# Designing a minibinder against 8-oxo-dGTP diphosphatase MutX

The target is 8-oxo-dGTP diphosphatase MutX.

Target sequence: MKLTTMCYVKNDGKTLMLYRNKKLNDVHEGKWVGLGGKMELGESPEDCIIREVKEESGLTIKRPVLRGILTFPKFKDDEDWYMFLYTANEFEGELTESDEGDLEWIEDNLVNELNMWEGDRVFLSWLSKNKLFSGKLIYDDGKLVKEEVVFY

Starting binder: MDPIEQVMAALIILARLLIAKYEREAQAAKDKGDEKEYKKHMVKVIMLRVKLKRLERRLRRRQSGTDKHSDKDDIAFIREIARQIRKIMQ

Modelled complex:
Amino acid sequence: MKLTTMCYVKNDGKTLMLYRNKKLNDVHEGKWVGLGGKMELGESPEDCIIREVKEESGLTIKRPVLRGILTFPKFKDDEDWYMFLYTANEFEGELTESDEGDLEWIEDNLVNELNMWEGDRVFLSWLSKNKLFSGKLIYDDGKLVKEEVVFY
Amino acid sequence: MDPIEQVMAALIILARLLIAKYEREAQAAKDKGDEKEYKKHMVKVIMLRVKLKRLERRLRRRQSGTDKHSDKDDIAFIREIARQIRKIMQ
Repeated sequence: MKLTTMCYVKNDGKTLMLYRNKKLNDVHEGKWVGLGGKMELGESPEDCIIREVKEESGLTIKRPVLRGILTFPKFKDDEDWYMFLYTANEFEGELTESDEGDLEWIEDNLVNELNMWEGDRVFLSWLSKNKLFSGKLIYDDGKLVKEEVVFY
Repeated sequence: MDPIEQVMAALIILARLLIAKYEREAQAAKDKGDEKEYKKHMVKVIMLRVKLKRLERRLRRRQSGTDKHSDKDDIAFIREIARQIRKIMQ
């Protein structure tokens, strides 16, 4: 199984989004995603998301808030993927260029207009409820076919 | 500036003009309370900013001599970026 993290970094009504624009073997090619990545050995989810945001953007996030846990059964290579989803309203540093794509501060009311994974639209809507959630998102052949959520 | 760089520079100018145009149209829509039209134009602005950054980065690397891309690669890049800009305008 894969353990991953993602963070939506917030600033003055905007969200930092990464546009994936590499052509080779990037499943995210042409899509807007939050910042994050795979957990390394010995990392907490918080360790991972702080490291990944720093690596991808140059920013050091402060006090990331866990918003939910997502389960993606058999997401890729017949392997289950888990994601710890965060938001962060505080950070230090300045943006640097990402080797994975282009970073843009996107007005919050425009984020849902971007080309995103179907499942990302779903958990963005769960974020708006301001409750911790546990979600399950099932993809089949790149298409979202089932969603389940529990709010706490 | 060589002819490939001249085309990149022309596309940069075009992208900047289109961004300004769509920003003005988005502002006009916002002033009228037309949220749908505002969002439509702002998505175009966002995507054009991405293309502008890629063009500017590619031109800088070519001019500095640090670019690993051939003239053929740069011509292919120009064709693809122009295609993408046309698609955004639709």

All structures and effects described here come from a structural model, so they are plausible but untested predictions.

## Helix 2 near target N21 and Y19

The first variant is R54I, in binder helix 2, where the arginine only grazes target N21 and D102. With this replacement, binding is expected to increase relative to the starting design. Isoleucine grazes the same two residues, so the contacts don't explain the gain. Possibly a compact, neutral side chain suits a spot where arginine forms no salt bridge. R54I becomes the running best.

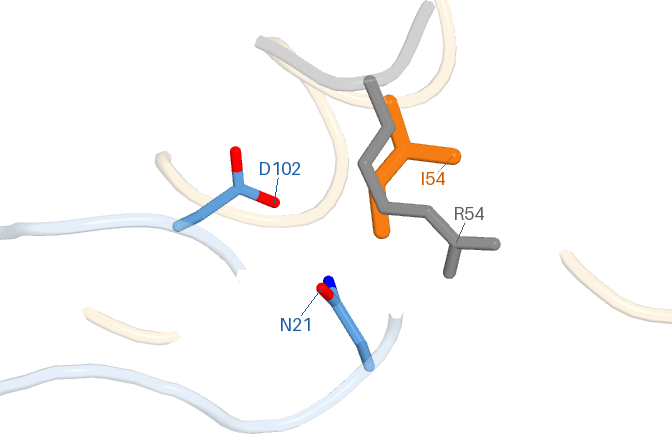
R54I near target N21 and D102, with the old side chain in gray, the new one in orange and target residues in blue. Each close-up shows one of several predicted models, with close polar atoms joined by dashes; the text counts only contacts that most of the models share.

M47L replaces a helix 2 methionine that rests against target Y19 and W32. This variant is predicted to perform on par with the running best. Leucine loses Y19 and only brushes W32, while binder K39 picks up target N109. The position seems to tolerate a shorter hydrophobic side chain, but with nothing gained, M47 stays.

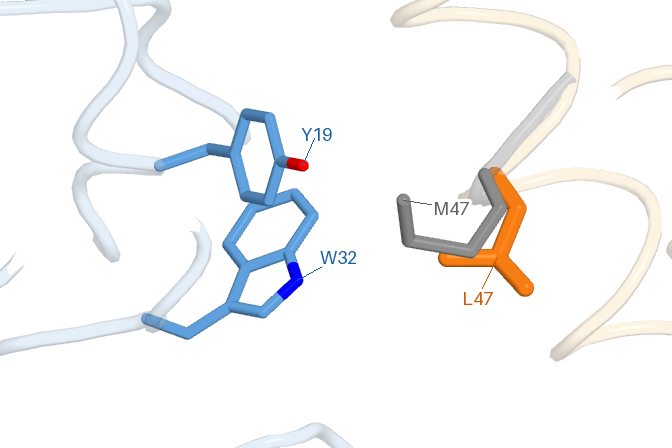
M47L beside target Y19 and W32.

## Helix 1 and the end of helix 2

I13A+L17K changes two helix 1 residues, neither in steady contact with the target. Against the running best, the pair likely wins on binding. The new residues make no steady contact either, so any benefit is presumably indirect, perhaps through how the binder's helices sit together. Neither replacement can be credited alone, and both are carried forward.

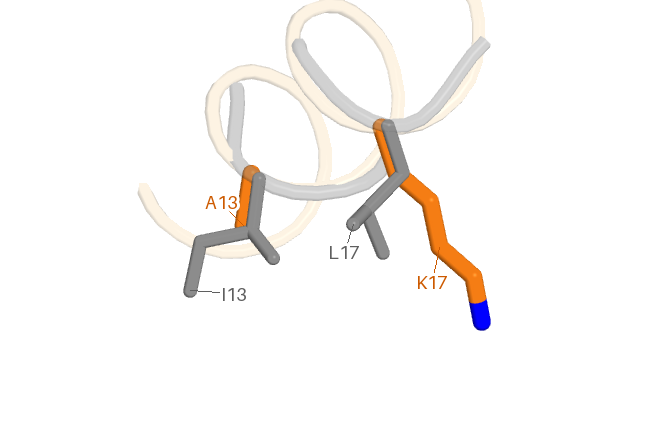
I13A+L17K, with no target residue close enough to draw.

R61K swaps one positive side chain for another late in helix 2, where the arginine has no lasting target contact. Predicted affinity is essentially unaltered. Lysine also stays clear of the target and keeps the charge, which probably explains the tie. R61 is retained.

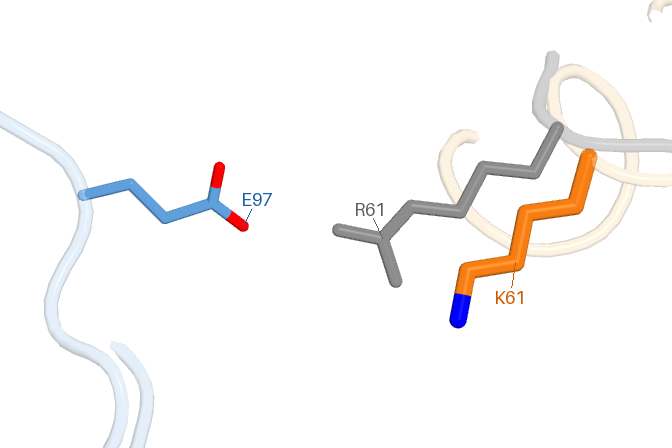
R61K, with target E97 nearby.

## Helix 2 along target L110, W32 and Y19

K39E+M42K alters two helix 2 residues: K39 lies against target N109, L110 and E113, and M42 against L110. Compared with the running best, the pair is predicted to reduce affinity sharply. The model can no longer place the binder reliably, so there are no new contacts to read. Glutamate may be repelled by target E113, and lysine puts a charge where methionine covered a leucine. Either or both could be responsible, and the pair is dropped.

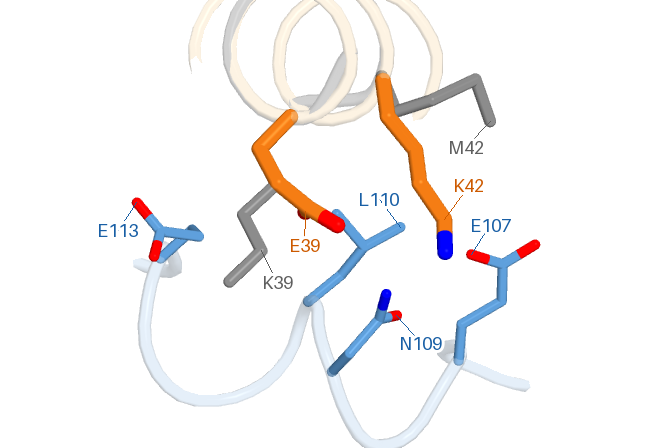
K39E+M42K laid onto the earlier design's pose, near target E107, N109, L110 and E113.

I46F+K53F puts two aromatic rings on helix 2. Binder I46 nestles among target W32, I106, L110 and L114, while K53 hydrogen-bonds to the backbone of target L103 and forms a salt bridge with E104. Relative to the running best, this variant greatly weakens the modelled association, and no dependable bound arrangement emerges. A ring may be too bulky at 46, and phenylalanine can make neither of the lysine's polar interactions at 53. The two effects can't be separated, and both original residues stay.

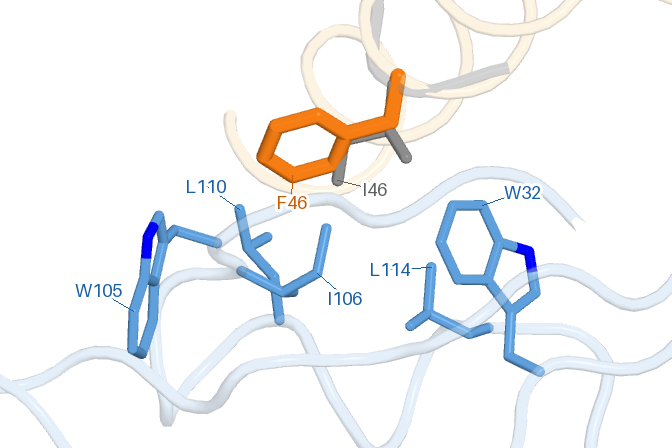
I46F laid onto the earlier design's pose, among target W32, W105, I106, L110 and L114.

V50P replaces a helix 2 valine that sits against target Y19 and W32. Binding is expected to decrease relative to the running best. Proline still touches both rings, and binder K51 gains a hydrogen bond to Y19. However, binder M47 loses both Y19 and W32, and K39 no longer lies against target E113. Proline lacks the backbone NH that a helix uses for hydrogen bonding, so it probably distorts the helix and shifts these residues. It is not kept.

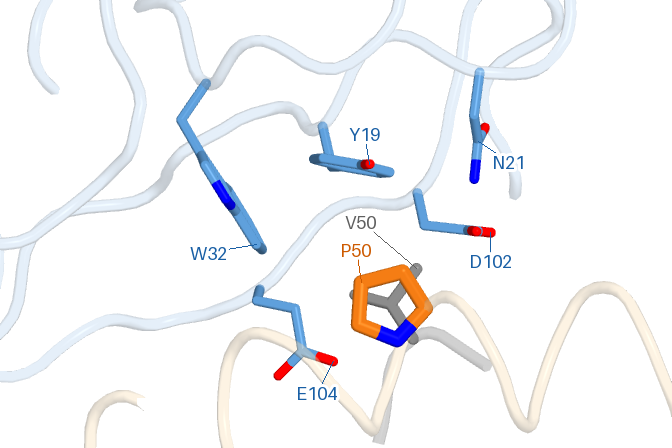
V50P with target Y19, N21, W32, D102 and E104.

V50N+K51L changes the same valine along with its neighbor K51, which only skims target Y19. The variant is predicted to perform far worse than the running best. Asparagine keeps Y19 and hydrogen-bonds to target D102 but loses W32, and L51 has no steady target contact. A likely reading is that one polar bond is poor compensation for hydrophobic contact with the tryptophan, although K51L may contribute. Neither is carried forward.

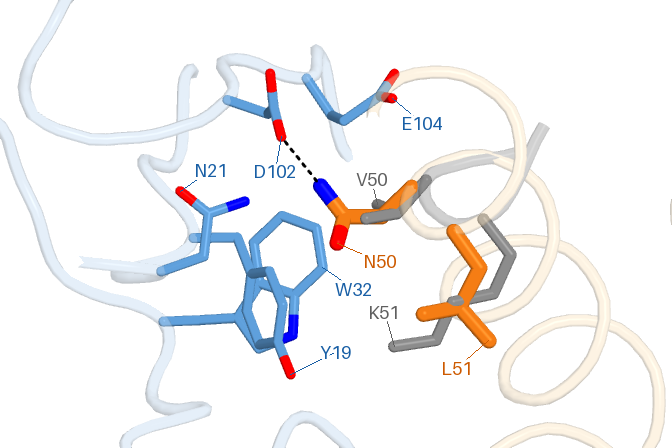
V50N+K51L with target Y19, N21, W32, D102 and E104.

V50I lengthens that valine by one carbon, again facing target Y19 and W32. Against the running best, it likely wins on binding. Isoleucine holds both aromatic contacts, and binder R49 now leans against target E104. Taken together, the variants at 50 suggest that the site wants a hydrophobic side chain that fills the space against the rings and leaves the helix regular. V50I joins the running best.

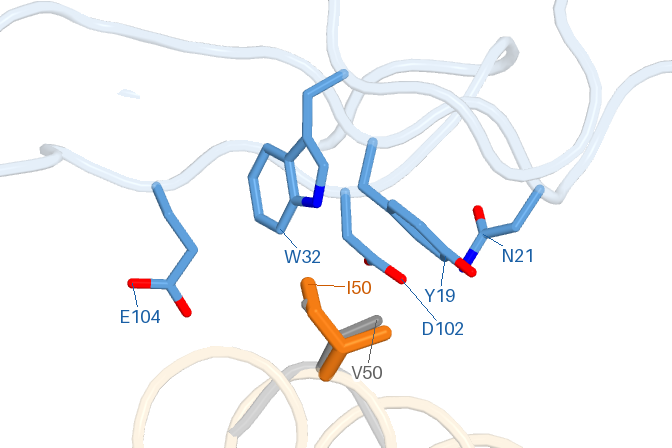
V50I with target Y19, N21, W32, D102 and E104.

## Around the loop between helices 2 and 3

D73E lengthens an acidic residue in binder helix 3 that has no steady contact with the target. Computed affinity stays about the same. The glutamate carries the same charge and also fails to reach the target, so there is little reason for a difference. D73 stays.

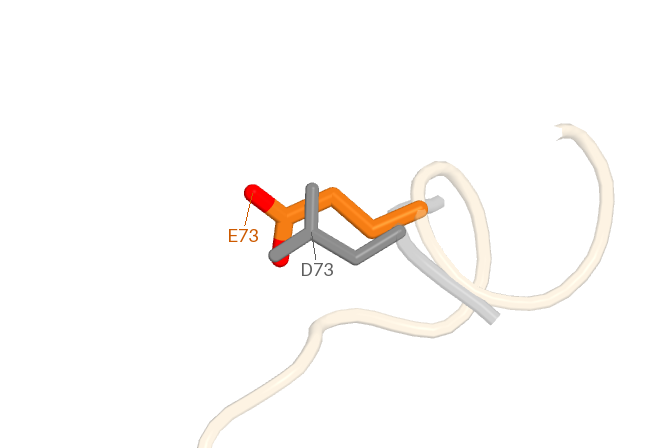
D73E, with no target residue within drawing range.

H69Y replaces a loop histidine that lies off the interface. Compared with the running best, it is predicted to preserve affinity. Tyrosine finds no target partner either. Binder I46 regains its contact with target L110, apparently too small an adjustment to matter, and the replacement is left out.

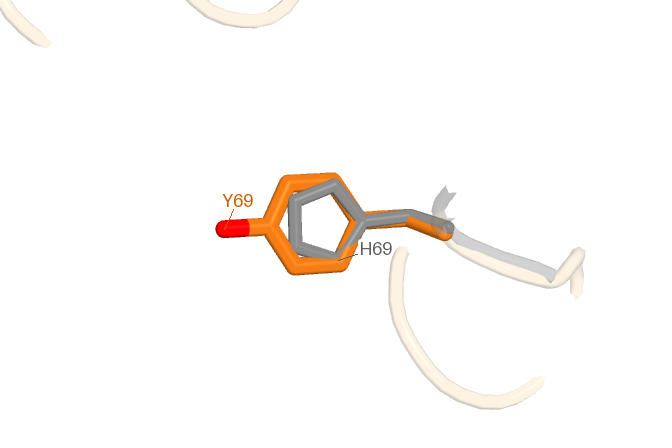
H69Y, with no target residue near enough to show.

Q63L makes the end of helix 2 more hydrophobic, at a glutamine with no regular target contact. It does not appreciably alter the modelled association. Leucine stays off the target, and the I46 contact with target L110 again reappears without a benefit. Added hydrophobicity presumably needs a surface to bury against, so Q63 remains.

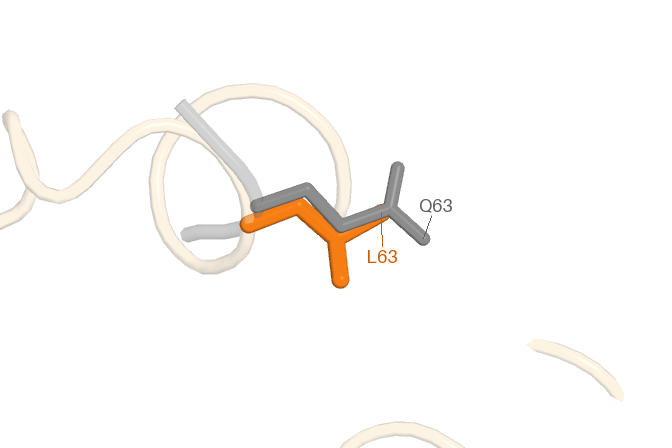
Q63L, with no target residue close enough to draw.

## Helix 2 at target D102, and helix 3

R57Q removes a positive charge from helix 2. The arginine forms a salt bridge with target D102, though it also sits near the like-charged target K22. Binding is expected to fall far below that of the running best. Glutamine only grazes target E97 and the salt bridge is gone. Binder R49 also loses its contact with target E104, and K53 its contact with D102. The salt bridge seems to outweigh any repulsion from K22, and it may hold this stretch of helix in place. R57 is kept.

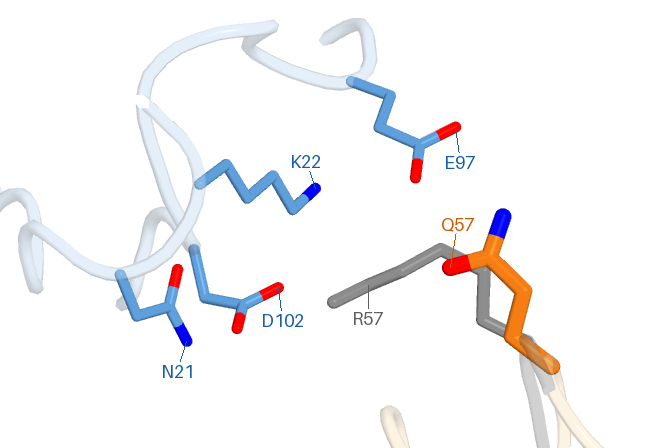
R57Q with target N21, K22, E97 and D102.

Q84D adds a negative charge to helix 3, at a glutamine that doesn't engage the target. The variant is predicted to perform on par with the running best. Aspartate makes no steady contact, so its charge is probably too remote to count. It is not adopted.

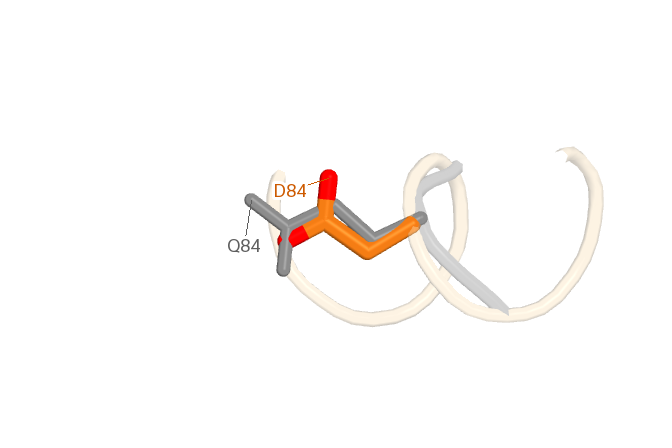
Q84D, with no target residue within drawing range.

E80D shortens a helix 3 glutamate that is also away from the interface. Against the running best, it likely ties on binding. Aspartate generally favors helices less than glutamate, but it keeps the charge and touches nothing steadily on the target, and no cost shows here. E80 stays.

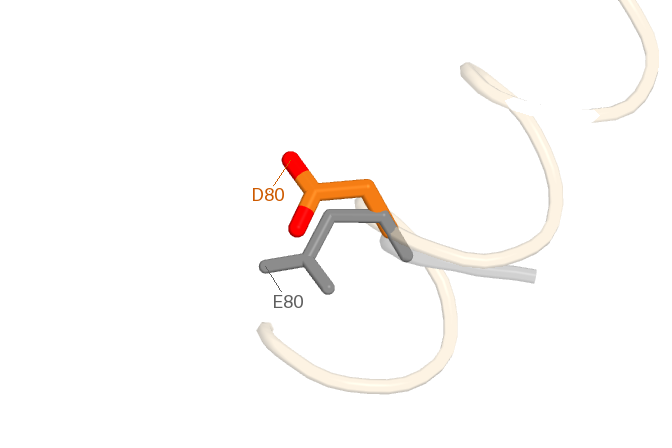
E80D, with no target residue near enough to show.

K72E+Q84D changes two helix 3 residues, both without lasting target contacts. Predicted affinity is about level with the running best. Neither new side chain engages the target, and even this larger shift toward negative charge seems to make little difference on helix 3. The running best is unchanged.

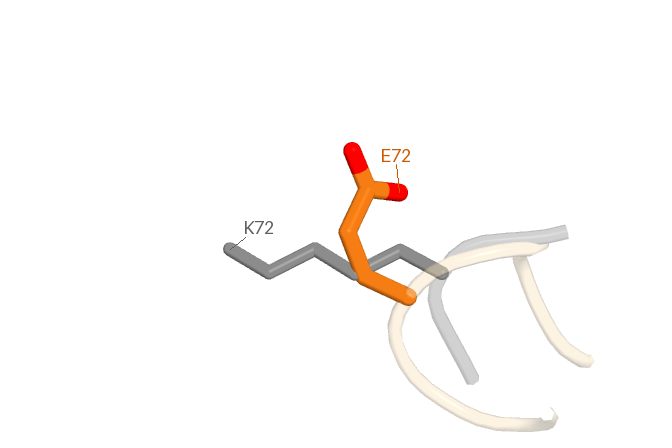
K72E, with no target residue close enough to draw.

I54H revisits the helix 2 isoleucine that lightly touches target N21 and D102. Compared with the running best, it is predicted to reduce affinity. Histidine presses against D102 and hydrogen-bonds to it, and salt bridges appear from binder K53 to D102 and from binder R57 to target E97. Meanwhile, close packing is lost between binder I46 and target L114, R49 and E104, and K53 and D102. The new polar bonds may pull the helix out of a snugger fit. Isoleucine outdoes both arginine and histidine in these predictions, and it stays.

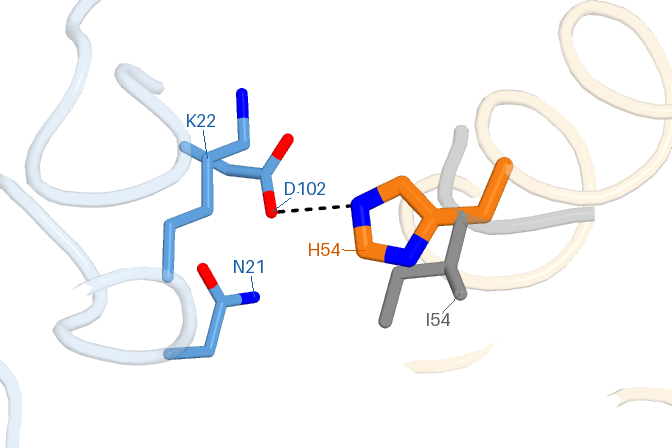
I54H with target N21, K22 and D102.

## What this target wants from a binder

The best design overall carries I13A+L17K+V50I+R54I. It is predicted to bind far better than the starting design, and its interface is modelled with confidence.

Final binder: MDPIEQVMAALIALARKLIAKYEREAQAAKDKGDEKEYKKHMVKVIMLRIKLKILERRLRRRQSGTDKHSDKDDIAFIREIARQIRKIMQ

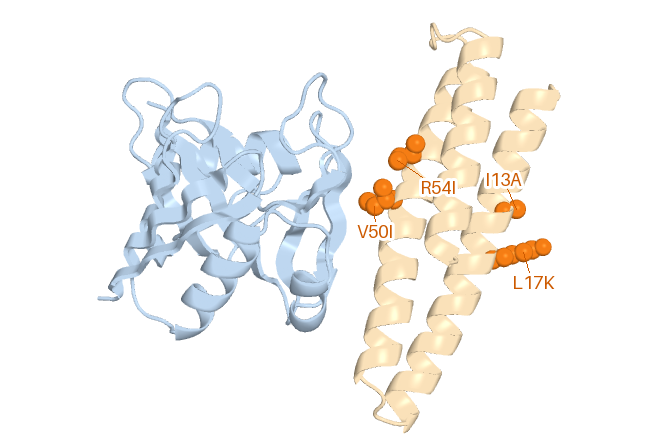
The whole final complex, with the target in pale blue, the binder in pale orange and side chains that differ from the start as orange spheres.

The predictions favor an interface carried by binder helix 2, with a hydrophobic center. I46 sits among target W32, I106 and L114, M47 and I50 cover Y19 and W32, and M42 covers L110. Aliphatic side chains suit this center: isoleucine is the best residue tried at 50, and leucine is tolerated at 47.

Around the center, the predictions favor positive side chains facing the target's acidic residues. The clearest case is binder R57 with target D102. Binder K53 pairs with target E104 and the L103 backbone, R49 lies against E104, and K39 and V43 lie against E113. Binder Y38 adds a hydrogen bond to target E107. At 54, the preferred residue is a nonpolar one that only lightly touches the target.

The predictions argue against proline at 50, neutralizing R57, and trading packing for extra polar bonds. They also disfavor K39E+M42K, I46F+K53F and V50N+K51L, though only as pairs. The replacements tried in helix 3, the loop and the end of helix 2 make little difference, while the helix 1 pair suggests that residues away from the target can still affect predicted binding.